Nanobody interface design against a DUF86 domain-containing protein

The site on this DUF86 domain-containing protein posed a problem of mixed chemistry. Its largely helical surface placed leucines and isoleucines among lysines, asparagines and acidic residues, so a binder had to cover nonpolar patches without leaving the neighboring polar groups buried and unpaired. All structures and effects described here came from computational prediction and scoring of the interface, not from measurement.

Target sequence: MIYKKNQIALEDILKFCSKIEIYLKDMSKVDFENNEMVVDAVLRNLELIGEASKRLSNEFINKYLNIPWKKIIGLRNIVIHEYSDVDLDIIWDIVTKNIPETKENIQEIYHEIRNEKK

Starting nanobody sequence: QVQLQESGGGLVQPGGSLRLSCTASESLWGIDVMGWYRQISGKERELVARIETLFGTTDYSDSVKGRFTITRDNTKNTVYLQMNSLKRGDTAVYYCNAEKYLGDDTVDIWGQGTQVTVSS

This is the structural model for those sequences.
């Protein structure tokens, strides 16, 4: 069990979630869909969230099953599904609803872990 | 526990259309796959259509390809089955299914079923 590896992965996930929120600040769905640079930046950070989540240990994942880890890890596959097949309506829902909720849940886990002693 | 509420079944003539709805009691974000199965009287329950909730990848049984379309509305936690060009052989009880992946395990949740009858 590598506590520091999981902790670093959680910190990365929280950072990438925060970047997405910053990129989307005061933006409508129509603004998002029409701004290719923001779309690309959001998709890249979603892939990074999935990549960081894959670094979590199986023990950690099995401890926090209320988070849909398999779906979150699956975000790294955006490139495999080809960019043209990605539905921006789905991405908008993920980043405006699911990412903030997931960030909150991960923050609670991170604080819990940080308060535990070695 | 996730609960599934189905609606939209009924009686329809051959060649007609129906739209089934299935609403989950929680966000589709927490559900990995939604789908529709049916049980034709005297036969085993069979897959009709599936949709993966992350990117919306669909899968259909050969018997319904081109006639049925599965879609979703994440804001309503609902999936739909649009059934066109209905045939007498489509008469069945239609069940909504949700799959949740919990680590290596899969948990299946089933709706109560809704009757679709194709008859003149």
């Amino acid at each position: 069990m590598i506590y520091k590896k999981n902790q670093i992965a959680l910190e990365d996930i929280l950072k990438f979630c925060s970047k997405i929120e910053i990129y989307l600040k005061d933006m409508s769905k129509v603004d998002f869909e029409n701004n290719e640079m923001v779309v690309d930046a959001v998709l890249r950070n979603l892939e990074l969230i999935g990549e960081a989540s894959k670094r979590l240990s199986n023990e950690f994942i099995n401890k926090y099953l209320n988070i849909p880890w398999k779906k979150i890890i699956g975000l790294r596959n955006i490139v495999i599904h080809e960019y043209s097949d990605v539905d921006l309506d789905i991405i908008w829902d993920i980043v405006t609803k699911n990412i903030p909720e997931t960030k909150e849940n991960i923050q609670e886990i991170y604080h819990e872990i940080r308060n535990e002693k070695k | 526990q996730v609960q599934l509420q189905e609606s939209g079944g009924g009686l329809v003539q051959p060649g007609g259309s129906l739209r089934l709805s299935c609403t989950a009691s929680e966000s589709l974000w927490g559900i990995d796959v939604m789908g529709w199965y049916r049980q034709i009287s005297g036969k085993e329950r069979e897959l009709v259509a599936r949709i993966e909730t992350l990117f919306g990848t669909t899968d259909y049984s050969d018997s319904v390809k081109g006639r049925f379309t599965i879609t979703r509305d994440n804001t309503k936690n609902t999936v739909y089955l649009q059934m066109n060009s209905l045939k007498r052989g489509d008469t069945a009880v239609y069940y909504c299914n949700a799959e949740k992946y919990l680590g290596d395990d899969t948990v299946d949740i089933w709706g109560q079923g809704t009757q679709v009858t194709v008859s003149s």

Residues were numbered sequentially along each chain, without an antibody numbering scheme. In the starting model, the binder's L28, W29 and I31 in CDR1 made backbone hydrogen bonds with target K71, and T53 in CDR2 also bonded to that lysine. Binder W29 lay against target P68, K71, I72, I94 and N98 and hydrogen-bonded to T102. Binder L54 covered target K71, G74 and L75, while F55 covered I78 and H81. Framework R72 rested on target I90, and Y101 in CDR3 on target K70. Each variant was made from the incumbent, the best design up to that point, and compared with it. All edits were to the nanobody.

T57I, in CDR2, was computed to be unfavorable. The threonine had only grazed target H81, and the isoleucine variant could not be placed on the target with confidence. The edit exchanged a hydroxyl for more hydrocarbon, but so faint an original contact did not explain the loss.

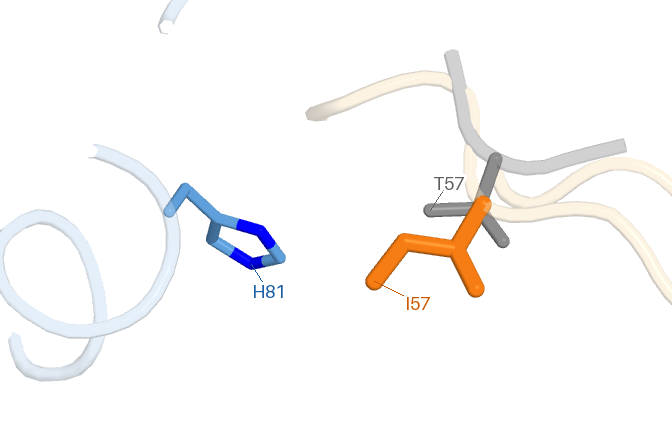
T57I near target H81, with the old side chain in gray, the new one in orange and target residues in blue. Dashes in these pictures mark polar contacts in a single prediction; the text counts only contacts that most of the models share.

T53P with G103Q was predicted to be strongly deleterious. T53 had hydrogen-bonded to target K71, whereas G103 in CDR3 had brushed N62 and L65, and no reliable binding mode emerged for the variant. Proline has neither a hydroxyl nor a backbone NH, and glutamine is less flexible in its backbone than glycine, so either edit could have been responsible.

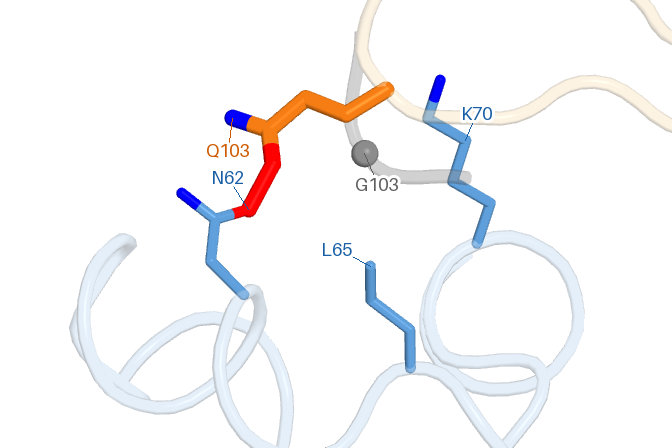
G103Q with target N62, L65 and K70.

With I31R and Y101F, the modelled interface deteriorated sharply. I31 had bonded to target K71 through its backbone and Y101 had leaned on K70, but the variant's placement was uncertain. Arginine brought positive charge near these lysines, a possible source of repulsion, although its effect could not be separated from the loss of the tyrosine hydroxyl.

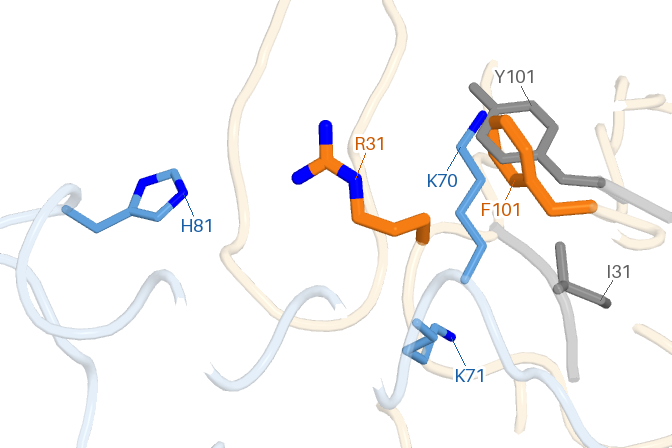
I31R and Y101F, overlaid on the earlier design's pose, with target K70, K71 and H81.

T57A with G103F was predicted to bind much more weakly. Both original residues had been marginal, T57 near target H81 and G103 near N62 and L65, yet the variant had no dependable pose. A phenyl ring might have crowded the space beside the glycine, though the smaller residue at 57 could also have mattered.

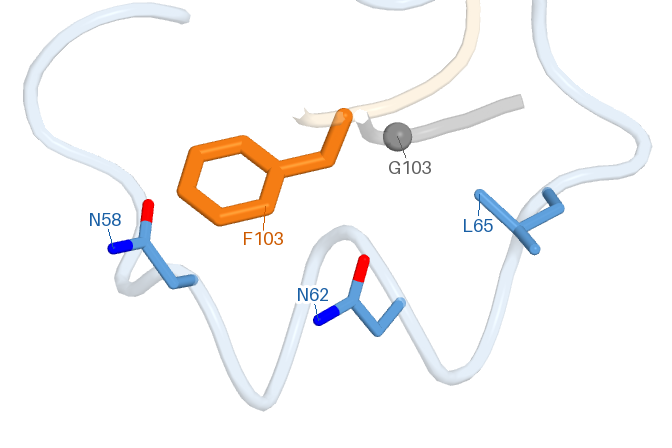
G103F with target N58, N62 and L65.

The predicted effect of D32L with Y101L was negative. D32 in CDR1 had just reached target K71, and Y101 had lain along K70. The variant did not dock convincingly. Two leucines removed a carboxylate and a phenol from beside the lysines, perhaps leaving that region too few polar partners.

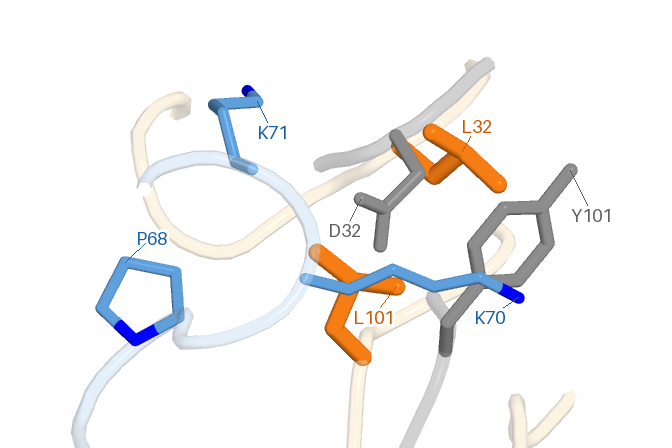
Y101L and D32L with target P68, K70 and K71.

S27I with Y101P was computed to be highly unfavorable. S27 in CDR1 had skimmed target N98, and no trustworthy contacts could be assigned after the edits. Proline restricts the backbone and lacks the reach that tyrosine had toward target K70, which made it a plausible cause, but S27I was not tested separately.

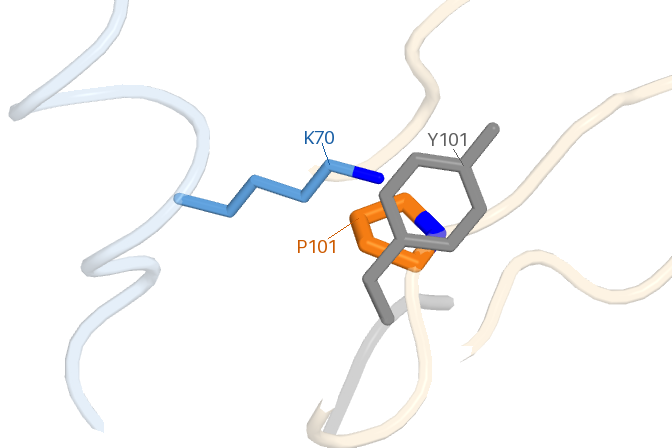
Y101P with target K70.

L28I with G103L made the modelled interface deteriorate greatly. L28 had made a backbone hydrogen bond to target K71, G103 had sat at the fringe by N62 and L65, and the new complex was poorly defined. Branching next to the backbone might have disturbed CDR1, or CDR3 might again have needed its glycine.

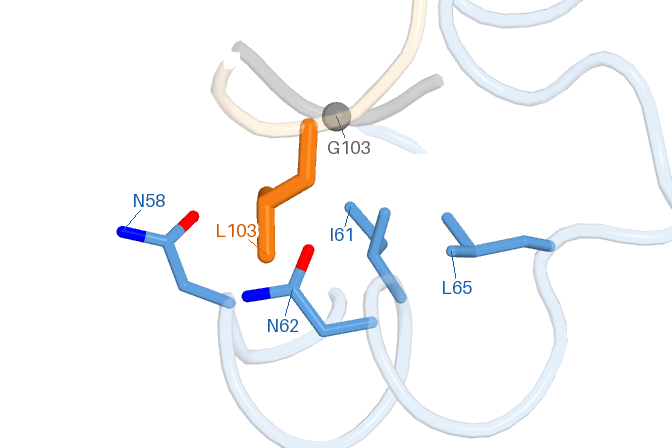
G103L, overlaid on the earlier design's pose, with target N58, I61, N62 and L65.

Y101K was predicted to be neutral, and the starting design remained the incumbent. The lysine lay against target K70 as the tyrosine had. Despite the like charges, its methylene chain could presumably supply the contact while the amine reached solvent. An aromatic ring therefore appeared dispensable here.

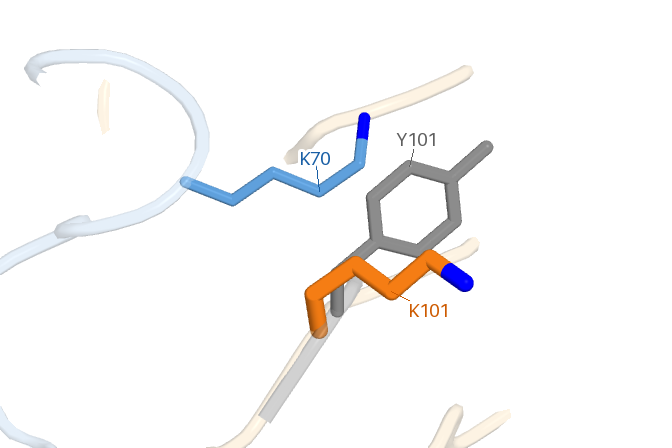
Y101K with target K70.

I31T with Y101R was predicted to bind far more weakly. The earlier contacts, from the I31 backbone to target K71 and from Y101 to K70, gave way to an uncertain pose. Since lysine had been tolerated at 101, positive charge alone was a poor explanation. Isoleucine might have supported the shape of CDR1 better than threonine, or arginine might have fitted badly.

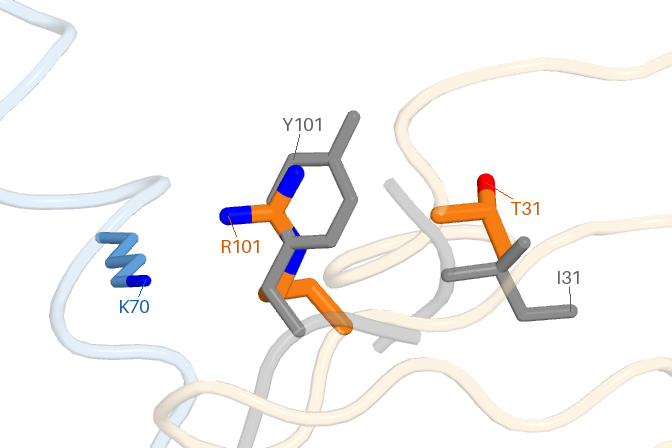
Y101R and I31T with target K70.

L102F, in CDR3, was predicted to be deleterious. The leucine had lightly touched target L65, and the phenylalanine variant lacked a credible pose. Both side chains are hydrophobic, so the larger, flatter shape of the ring was the likelier difficulty.

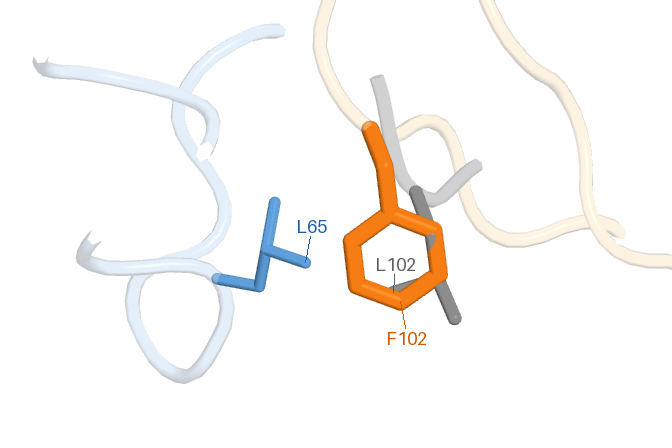
L102F with target L65.

G56P, in CDR2, had a large negative predicted effect. The glycine had made only passing contact with target I90, and the proline variant found no clear position on the target. Glycine permits backbone angles that proline cannot adopt, so the edit may have distorted the loop carrying binder T53, L54 and F55.

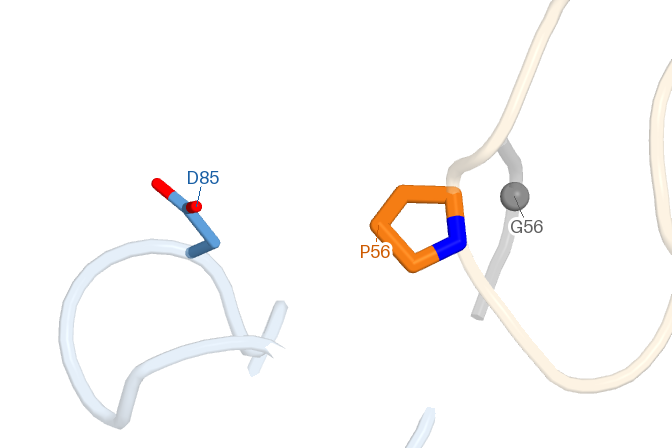
G56P, overlaid on the earlier design's pose, with target D85.

F55L with T57I left the modelled interface essentially unchanged and was not carried forward. L55 covered target I78 and H81 just as the phenylalanine had, suggesting that an aliphatic side chain sufficed. I57 had no persistent target contact, and the hydrogen bond from binder W29 to target T102 disappeared. Because T57I alone had been unfavorable, F55L may have compensated for it, though the contacts did not show how.

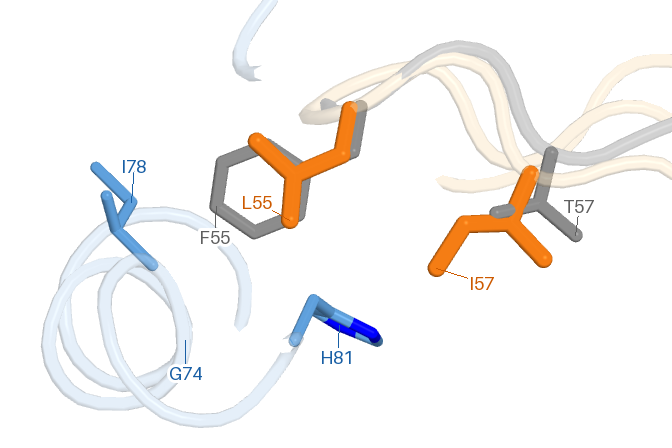
F55L and T57I with target G74, I78 and H81.

D32W was computed to be very unfavorable. The aspartate had only a glancing contact with target K71, and the variant yielded no reliable complex. The bulky indole may have been too large to sit beside the lysine to which CDR1 made its backbone bonds.

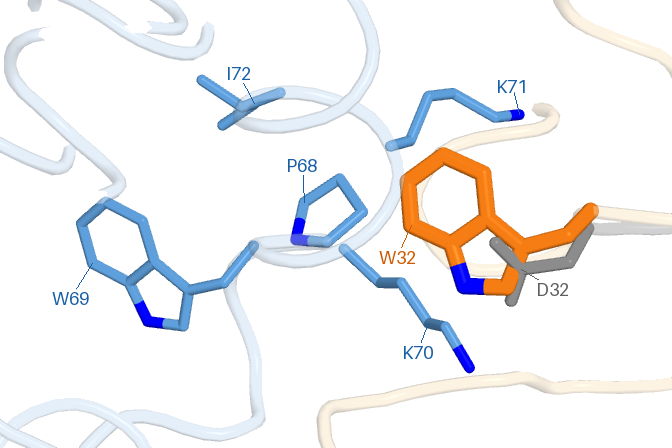
D32W, overlaid on the earlier design's pose, with target P68, W69, K70, K71 and I72.

G30Y, in CDR1, was predicted to bind much more tightly and became the incumbent. Glycine had scarcely touched target K71, whereas tyrosine lay against P68 and hydrogen-bonded to E101. Aromatic rings stack well on proline, and a phenolic hydroxyl is a good donor to a carboxylate. The gain probably came from one side chain meeting both the nonpolar and the polar needs of this patch.

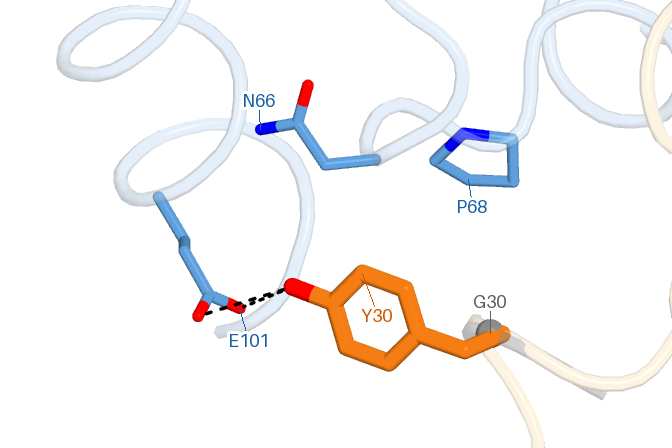
G30Y with target N66, P68 and E101.

S27N with Y30F was computed to be unfavorable relative to the new incumbent, which was kept. N27 grazed target N98 as serine had. F30 retained the contact with P68 and rested against E101, but could not hydrogen-bond to it. The missing hydroxyl was the most likely cause, although a contribution from S27N could not be excluded.

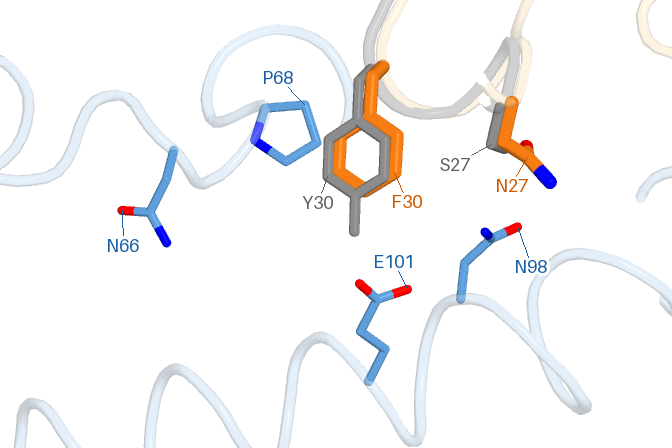
Y30F and S27N with target N66, P68, N98 and E101.

D32N with F55L was predicted to be beneficial, and both edits joined G30Y in the incumbent. N32, like the aspartate, only brushed target K70 and K71, and L55 kept the contacts with I78 and H81. These unchanged partners did not explain the gain, and neither edit could be credited alone. The result did suggest that position 32 needed no negative charge despite the nearby lysines.

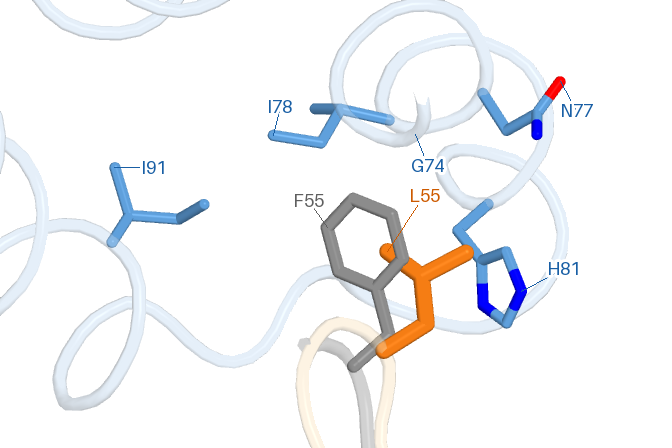
F55L with target G74, N77, I78, H81 and I91.

The best design overall carried G30Y, D32N and F55L and was predicted to bind much more tightly than the start. Its interface was confidently modelled, with binder L102 now resting on target L65, although the bond from binder W29 to target T102 was absent.

Final nanobody sequence: QVQLQESGGGLVQPGGSLRLSCTASESLWYINVMGWYRQISGKERELVARIETLLGTTDYSDSVKGRFTITRDNTKNTVYLQMNSLKRGDTAVYYCNAEKYLGDDTVDIWGQGTQVTVSS

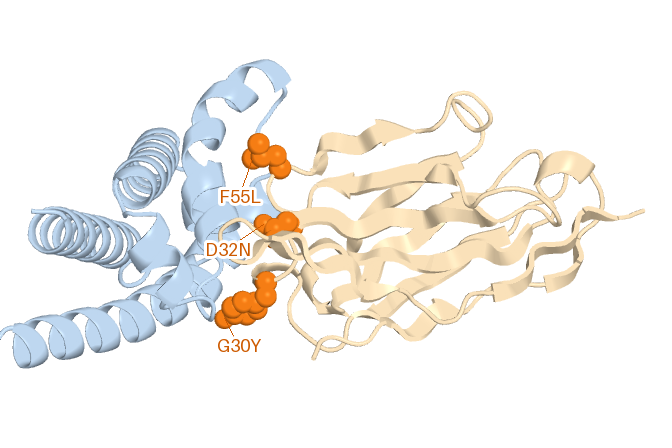
The final complex, with the target in pale blue, the binder in pale orange and side chains differing from the start as orange spheres.

The predictions favored a binder that surrounded target K71 with hydrogen bonds from T53 and the backbone of L28, W29 and I31. Nonpolar coverage came from W29 over target P68, I72 and I94, L54 over G74 and L75, and L55 over I78 and H81, with R72 against I90. The clearest preference was for tyrosine at binder position 30, offering a ring to target P68 and a hydroxyl to E101. Compact polar residues suited position 32, tyrosine or lysine served at 101 beside target K70, and leucine was preferred to phenylalanine at 102. The predictions argued against proline at 56 and tryptophan at 32. On the weaker evidence of paired edits, they also favored keeping I31 and G103 and avoiding proline at 53 and 101.